The binder in this run covered a mostly helical face of Hepn, a bacterial protein, shown here as what may be a single domain. Aromatic and aliphatic side chains filled the middle of that face, with polar residues and loops around the rim. The binder was a nanobody, numbered sequentially along its chain rather than by an antibody scheme. All structures and binding effects were computed, not measured, and may be mistaken.

Target sequence: MGTAKQTEEWFKQAEYDLGTAEAMFRSRRYIYTVFMCHLCLEKALKGLLSKRGHVPMKSHDLVFLLDRIGADIPEQHAEFLEMLNEVSVPTRYPDELDQMVAQYPRKRAAEILELCREVYTWLKNCL

Starting nanobody: EVQLVESGGGLVQPGGSLRLSCTASGMIDRIYFMGWYRQAPGNQRELAATIFSDGGTDYADSVKGRFTISRDKNTVYLQMNSLKPEDTAVYYCHLFAETEEDGISFYWGQGTQVTVSS

Modelled complex:
Amino acid sequence: MGTAKQTEEWFKQAEYDLGTAEAMFRSRRYIYTVFMCHLCLEKALKGLLSKRGHVPMKSHDLVFLLDRIGADIPEQHAEFLEMLNEVSVPTRYPDELDQMVAQYPRKRAAEILELCREVYTWLKNCL
Amino acid sequence: EVQLVESGGGLVQPGGSLRLSCTASGMIDRIYFMGWYRQAPGNQRELAATIFSDGGTDYADSVKGRFTISRDKNTVYLQMNSLKPEDTAVYYCHLFAETEEDGISFYWGQGTQVTVSS
């Protein structure tokens, strides 16, 4: 059951994740910048689900969460969420992480961080 | 269930030192990074220090040169030297990890109080 306090807690944690993404970017840890952006938006979506009376599931699927909300989100934000949703984290092998690091140079991570801020602001305004 | 247990907080005089520790327990498949946030009364939480799985570290400008983060397996430490009254805060351990229960997730400890007072 979603409550005003549950919604507030989700967005408080999302804000912390965004702050962490920014710290990772300053540290030149671009893969972690991207991962923290994903987690930020996941929590923001869960916060909106909670506001609308849903019990948020333990899903990391941004598109699934967005569909559950049913909000009329701008196409560019939906496209960003779809792209971010496809970013996978290597699970068991250190050399997979090194390969992932090469996929996220500073410019790409900066673009992702900027879009993350825009989508986060939009989601927060839906409160 | 993943749990983070902090210890080592307390009251110290300005210029003093404290060492915080935090142990992560539960079914953790891989740790990506651990670290410490802090929150002074009336303020938002500030990321103070992070240690990554490759051993790299990052510090907020406000603590750089005075705080040292280190890790031994699932335990992270924060050595805090030359403490100032502005370091007074609740210090929260954090963990970014992959776990069997939650997948890739970010976890918080319950916090430990550090008070720097003359």
């Amino acid at each position: 059951m979603g409550t005003a306090k549950q919604t507030e807690e989700w967005f408080k944690q999302a804000e912390y994740d965004l702050g962490t993404a920014e710290a990772m970017f300053r540290s030149r840890r671009y893969i972690y910048t991207v991962f923290m952006c994903h987690l930020c938006l996941e929590k923001a979506l869960k916060g909106l689900l909670s506001k609308r009376g849903h019990v948020p599931m333990k899903s990391h699927d941004l598109v699934f969460l967005l569909d559950r909300i049913g909000a009329d989100i701008p196409e560019q934000h939906a496209e960003f969420l779809e792209m971010l949703n496809e970013v996978s984290v290597p699970t068991r092998y250190p050399d997979e992480l090194d390969q992932m690091v090469a996929q996220y140079p500073r410019k790409r991570a900066a673009e992702i961080l900027e879009l993350c801020r825009e989508v986060y602001t939009w989601l927060k305004n839906c409160l | 269930e993943v749990q983070l247990v902090e210890s080592g907080g307390g009251l110290v005089q300005p210029g003093g030192s404290l060492r915080l520790s935090c142990t992560a327990s539960g079914m953790i498949d891989r740790i990506y990074f651990m670290g410490w946030y802090r929150q002074a009364p009336g303020n938002q939480r500030e990321l103070a220090a992070t240690i990554f799985s490759d051993g790299g570290t990052d510090y907020a400008d406000s603590v750089k040169g005075r705080f040292t983060i280190s890790r031994d397996k699932n335990t992270v430490y924060l050595q805090m030297n030359s403490l100032k009254p502005e370091d007074t805060a609740v210090y929260y351990c954090h963990l970014f990890a992959e776990t069997e229960e939650d997948g890739i997730s970010f976890y918080w400890g319950q916090g430990t109080q550090v008070t720097v007072s003359s």

In the starting model, the binder's Phe33, Thr50 and Phe52 gathered around target Met24, while its Phe96 and Phe106 lay against target Met36 and Leu39. The target's own Tyr32 touched the binder's Tyr32, Phe33 and Phe52. To one side ran a target loop, from Val89 to Tyr93. This design was the first running best.

## Variant 1: R30I

The R30I variant was predicted to bind about as strongly as the running best. Arg30, in CDR1, had only grazed the target from Pro90 to Pro94 and at Leu97, whereas isoleucine settled against target Arg92. Removing a positive charge beside an arginine seems chemically sensible, but it brought no clear benefit here, and the mutation was not kept.

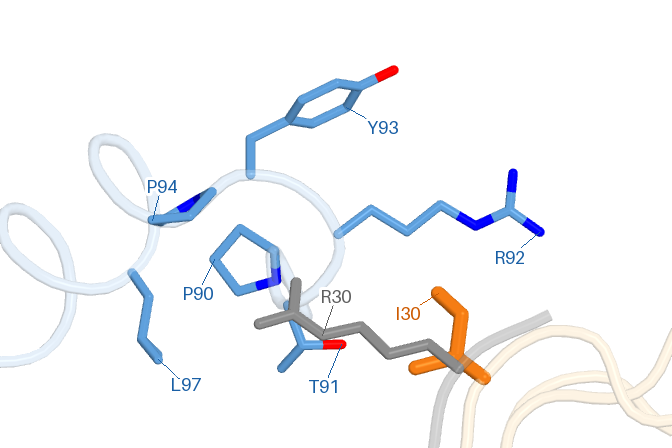
R30I beside target Pro90 to Pro94 and Leu97, with the old side chain gray, the new one orange and target residues blue, as in all the close-ups. The close-ups each come from a single predicted structure, whose polar contacts are dashed; some don't hold up in repeat predictions, and the text doesn't count them.

## Variant 2: Y32E/F52S/F96N

Y32E/F52S/F96N was a large predicted regression from the running best. The binder's Tyr32, in CDR1, had rested on target Tyr32 and Val89 and hydrogen-bonded to the Pro90 backbone. Phe52, in CDR2, had covered target Met24, Arg29 and Tyr32, and Phe96, in CDR3, had covered Phe35, Met36 and Leu39. With these rings replaced by smaller polar groups, the nanobody could not be placed reliably. Lost hydrophobic packing was the likely cause, though no single mutation could be blamed.

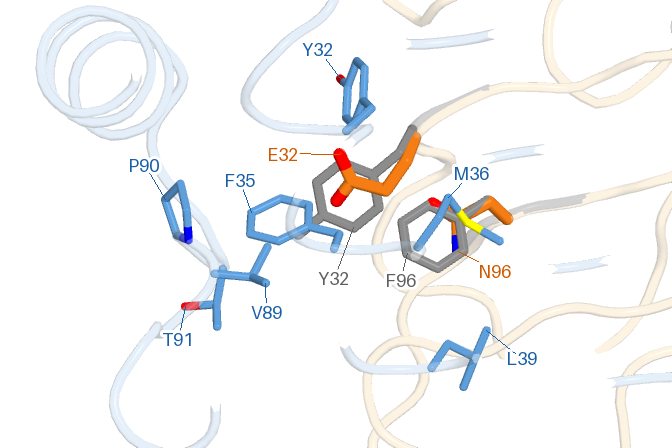
F96N and Y32E laid onto the earlier pose, near target Tyr32, Phe35, Met36, Leu39 and Val89 to Thr91.

## Variant 3: F52I/D54E/F96H

With F52I/D54E/F96H introduced, the computed verdict was severe impairment. The same two phenylalanines were replaced, along with Asp54, the CDR2 residue that formed a salt bridge with target Arg29. Glutamate kept the charge but lengthened its reach, and histidine put a polar ring where the target offered Phe35, Met36 and Leu39. No dependable pose emerged, and this variant alone could not separate the effects.

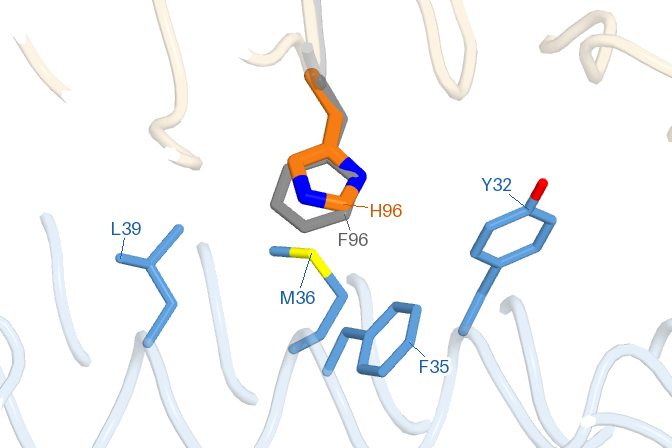
F96H laid onto the earlier pose, with target Tyr32, Phe35, Met36 and Leu39.

## Variant 4: T50M

The T50M variant showed far poorer predicted binding. Thr50, in CDR2, had sat against target Met24, and with methionine there the model of the complex became unreliable. Methionine is the more hydrophobic residue, but it is also longer, and I suspect there was no room for it among the side chains already surrounding Met24.

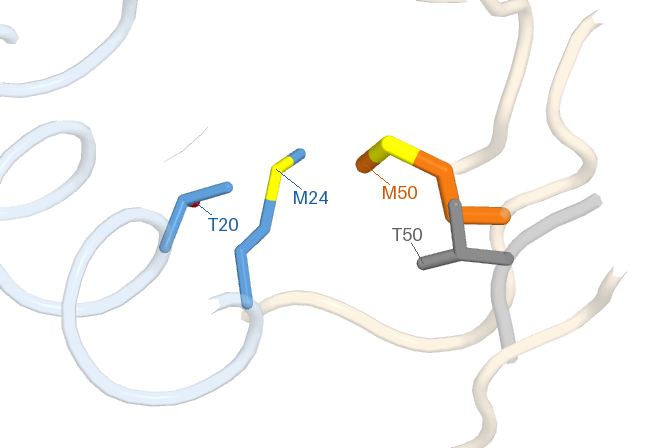
T50M with target Thr20 and Met24.

## Variant 5: F52W

Versus the running best, F52W was expected to bind much worse. Tryptophan preserved the aromatic character of CDR2 position 52, yet no trustworthy pose replaced the one in which phenylalanine met target Met24, Arg29 and Tyr32. The fused rings were probably too bulky for that site.

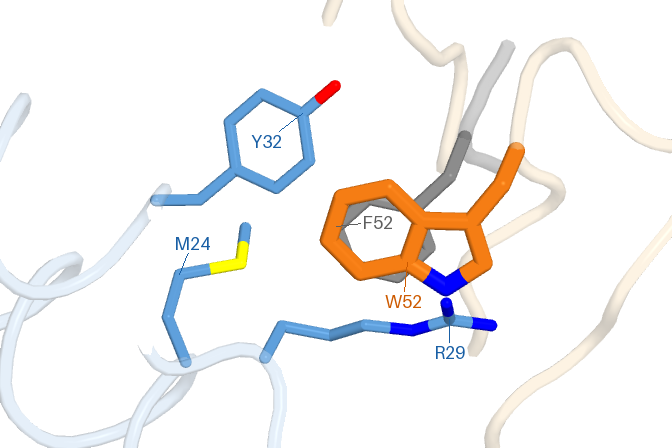
F52W with target Met24, Arg29 and Tyr32.

## Variant 6: F52I

On its own, F52I was predicted to bind far less strongly than the running best. The binding mode again became uncertain, so this mutation could have sufficed to explain variant 3. Isoleucine is hydrophobic, but branched, and lacks a flat face to lay against target Met24, Arg29 and Tyr32. Taken with the tryptophan result, this suggested that the site selected for shape and size. The starting design remained the running best.

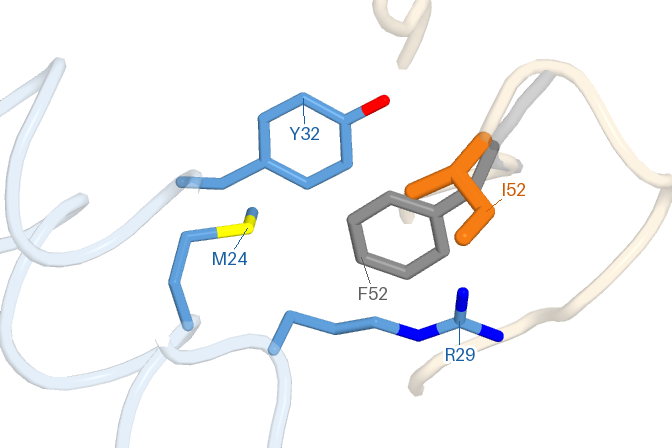
F52I laid onto the earlier pose, with target Met24, Arg29 and Tyr32.

## Variant 7: E98P

E98P came out as a predicted improvement on the running best. Glu98, in CDR3, had leaned on target Thr91, and proline reached Val89 as well. The binder's Tyr32 picked up target Leu97, and its Ile104 picked up His38 and Leu39. In exchange, binder Phe96 left Leu39, and binder Asp102 lost its salt bridge to target Lys58.

Proline removes a charge and restricts the backbone, so it may have held CDR3 in a shape that packed better, enough to outweigh the lost salt bridge. This variant became the running best.

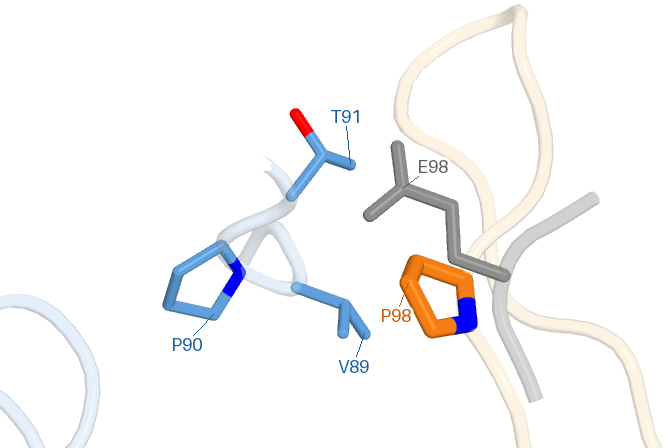
E98P against target Val89, Pro90 and Thr91.

## Variant 8: T99S

When T99S was added, the computed verdict was essentially no change. Thr99, next along CDR3, had only brushed target Thr91, and serine made similarly faint contact with Thr91 and His60. The methyl group of threonine apparently contributed little, and Thr99 stayed.

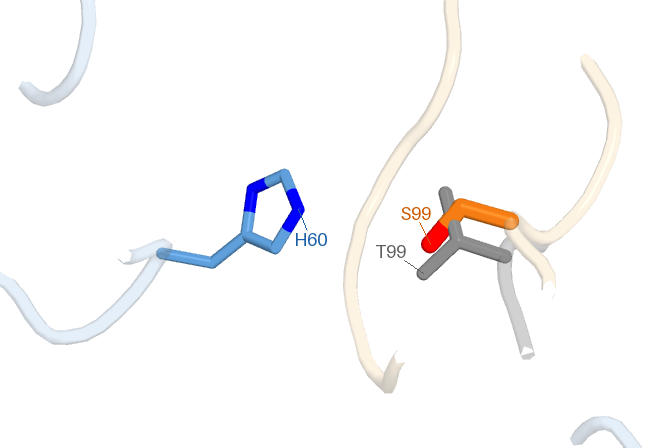
T99S near target His60.

## Variant 9: R30I

Tried again with Pro98 in place, R30I showed better predicted binding. In this background binder Arg30 lay on target Pro94, and isoleucine engaged both Pro94 and Arg92. The binder's Tyr32 traded target Val89 for Phe35, and its hydrogen bond moved from the backbone of Pro90 to that of Thr91. Binder Pro98 gained target Arg92, while binder Phe96 lost target Tyr32.

The same mutation had been neutral earlier, so Pro98 presumably set up the interface to make use of a nonpolar side chain here. Ile30 was carried forward.

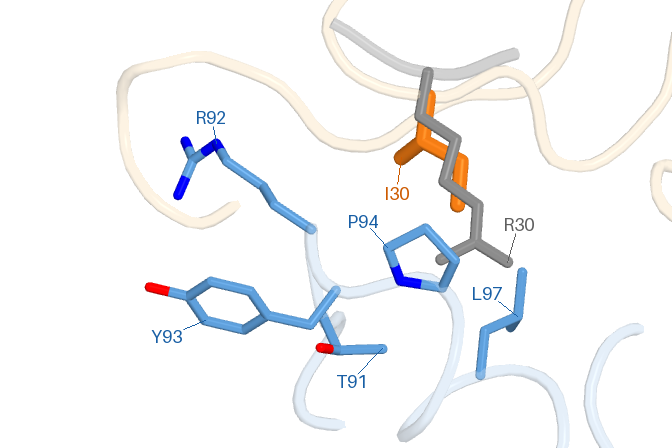
R30I with target Thr91 to Pro94 and Leu97.

## Variant 10: F96L

Versus the running best, F96L was modelled to bind better. Leucine at this CDR3 position touched target Phe35 and Met36, just as phenylalanine had, so the contacts did not explain the gain. A smaller hydrophobic side chain may simply have fitted the helix more comfortably. An aromatic ring was evidently unnecessary here, and Leu96 was kept.

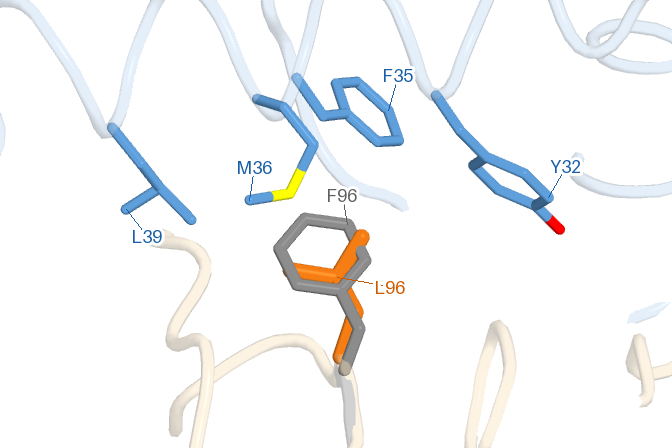
F96L with target Tyr32, Phe35, Met36 and Leu39.

## Variant 11: I30L/F52Y/S105G

The I30L/F52Y/S105G variant was predicted to bind more strongly than the running best. Leu30 met target Arg92, Pro94 and Leu97, as Ile30 had by then, and Tyr52 kept the phenylalanine's partners, Met24, Arg29 and Tyr32. In CDR3, Ser105 had skimmed target Leu39 and His60, while glycine made no lasting contact.

Leucine's different branching or glycine's backbone freedom might have helped, but the contacts pointed to no particular mutation. All three entered the running best together.

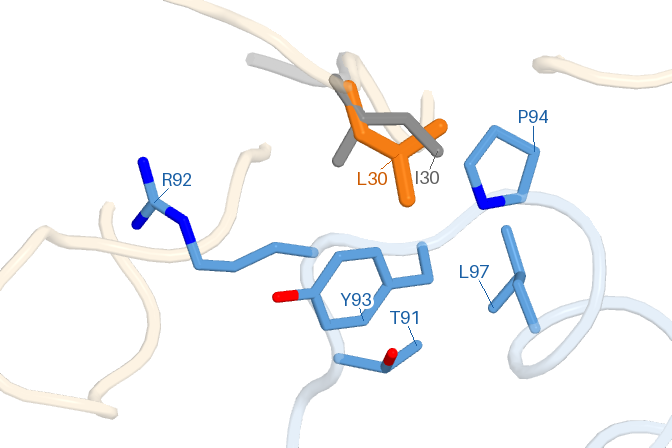
I30L with target Thr91 to Pro94 and Leu97.

## Variant 12: L30P

L30P was a predicted regression from the running best. Proline held on to target Arg92 but no longer reached Pro94 or Leu97. The binder's Ile28 moved against Arg92, while its Asp29 lost a salt bridge to that arginine. A shorter side chain and a constrained CDR1 backbone could account for these changes. The residue that had suited position 98 did not suit this one, and Leu30 stayed.

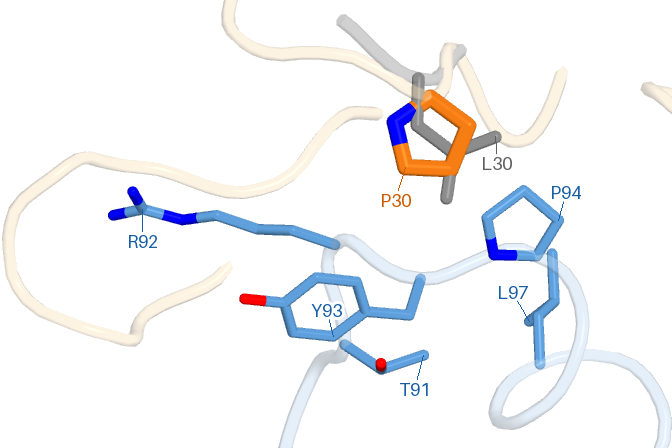
L30P with target Thr91 to Pro94 and Leu97.

## Variant 13: F33V

With F33V introduced, binding was computed to be impaired. Valine at this CDR1 position still touched target Met24 and Tyr32, but binder Leu96 lost contact with target Phe35. Valine probably filled the space less completely than the ring and gave less support to the surrounding packing. Phe33 was retained.

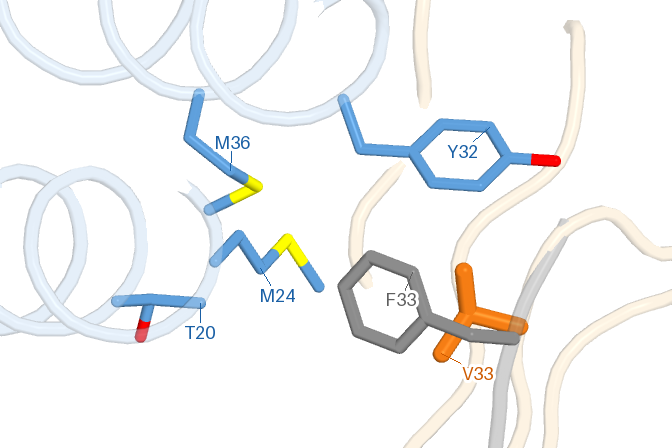
F33V with target Thr20, Met24, Tyr32 and Met36.

## Variant 14: Y52F

The Y52F variant showed roughly unchanged predicted binding. Restoring phenylalanine preserved the contacts with target Met24, Arg29 and Tyr32, and elsewhere binder Asp29 packed more closely with target Arg92. The hydroxyl thus appeared dispensable, suggesting that the gain in variant 11 came from I30L, S105G or both. The running best kept Tyr52.

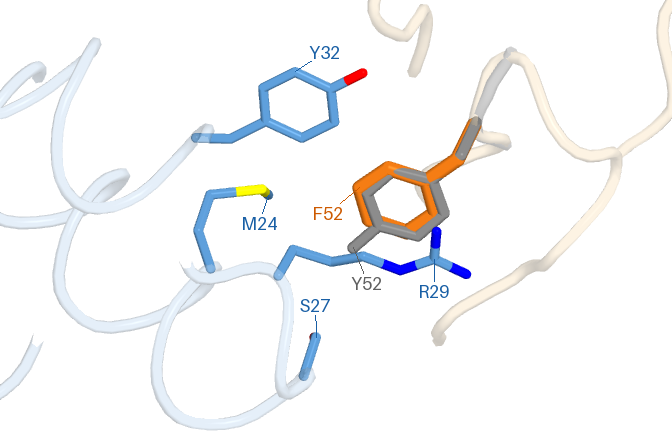
Y52F with target Met24, Ser27, Arg29 and Tyr32.

## Variant 15: Y52Q

Versus the running best, Y52Q was expected to bind worse. Glutamine stayed against target Arg29 and Tyr32 but lost Met24, and a new salt bridge from binder Asp58 to Arg29 did not compensate. A polar amide is a poor partner for methionine. Of everything tried at position 52, only a single six-membered aromatic ring seemed to fit well, and Tyr52 remained.

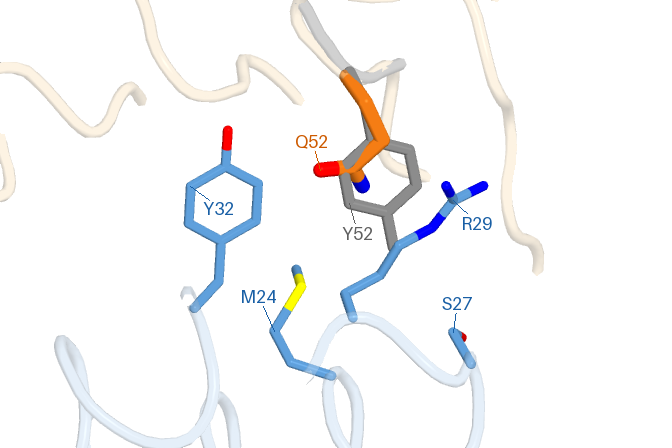
Y52Q with target Met24, Ser27, Arg29 and Tyr32.

## Variant 16: F33Y/P98N/E100R

F33Y/P98N/E100R was predicted to bind far less strongly than the running best. It added a hydroxyl to the ring lying on target Met24 and Tyr32, and removed the proline resting on Thr91 and Arg92. It also reversed the charge of CDR3 Glu100, which had lightly touched Arg92. No reliable pose resulted. A buried hydroxyl, a looser loop and charge repulsion were all plausible causes, but none was isolated.

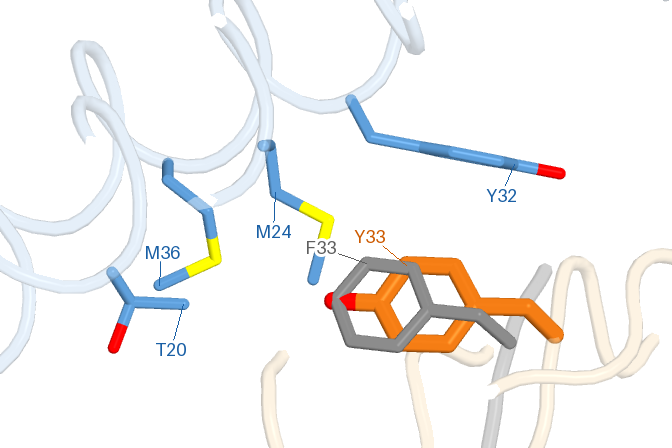
F33Y with target Thr20, Met24, Tyr32 and Met36.

## The final design and what the target wants

The best design overall was variant 11, which differed from the start by R30L/F52Y/F96L/E98P/S105G. It was predicted to bind far better than the starting nanobody, with a confidently modelled interface.

Final nanobody: EVQLVESGGGLVQPGGSLRLSCTASGMIDLIYFMGWYRQAPGNQRELAATIYSDGGTDYADSVKGRFTISRDKNTVYLQMNSLKPEDTAVYYCHLLAPTEEDGIGFYWGQGTQVTVSS

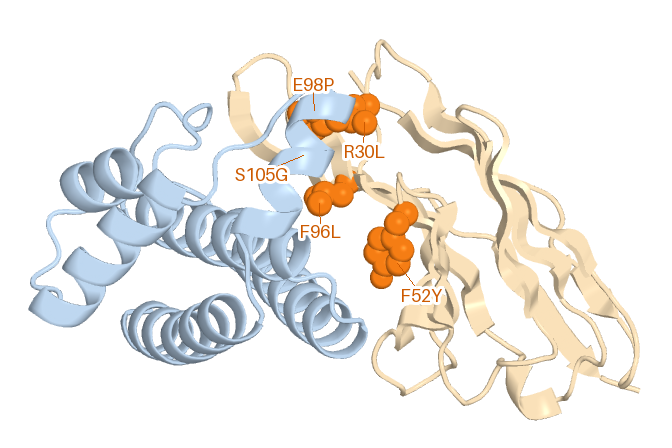
The whole final complex, with the target pale blue, the binder pale orange and the side chains that differ from the start as orange spheres.

The predictions favored closely fitted nonpolar side chains over the target's helices. Around target Met24 and Tyr32, that meant phenylalanine or tyrosine at binder position 52, phenylalanine at 33 and the compact threonine at 50. Against target Phe35 and Met36, leucine at 96 was preferred to phenylalanine. Along the target stretch from Thr91 to Leu97, they favored proline at 98 and, once that was present, leucine or isoleucine at 30.

Other modelled contacts were never tested individually. The binder's Tyr32, Ile104 and Phe106 extended the hydrophobic patch, and its Asp29 and Asp54 paired with target Arg92 and Arg29, respectively. Binder Tyr37 and Asp58 hydrogen-bonded to target Thr20 and Ser27, while framework Arg45 and Trp108 lay on target Tyr16.

The predictions argued against methionine at binder position 50, tryptophan, isoleucine or glutamine at 52, valine at 33, proline at 30, and making several central hydrophobic residues polar at once.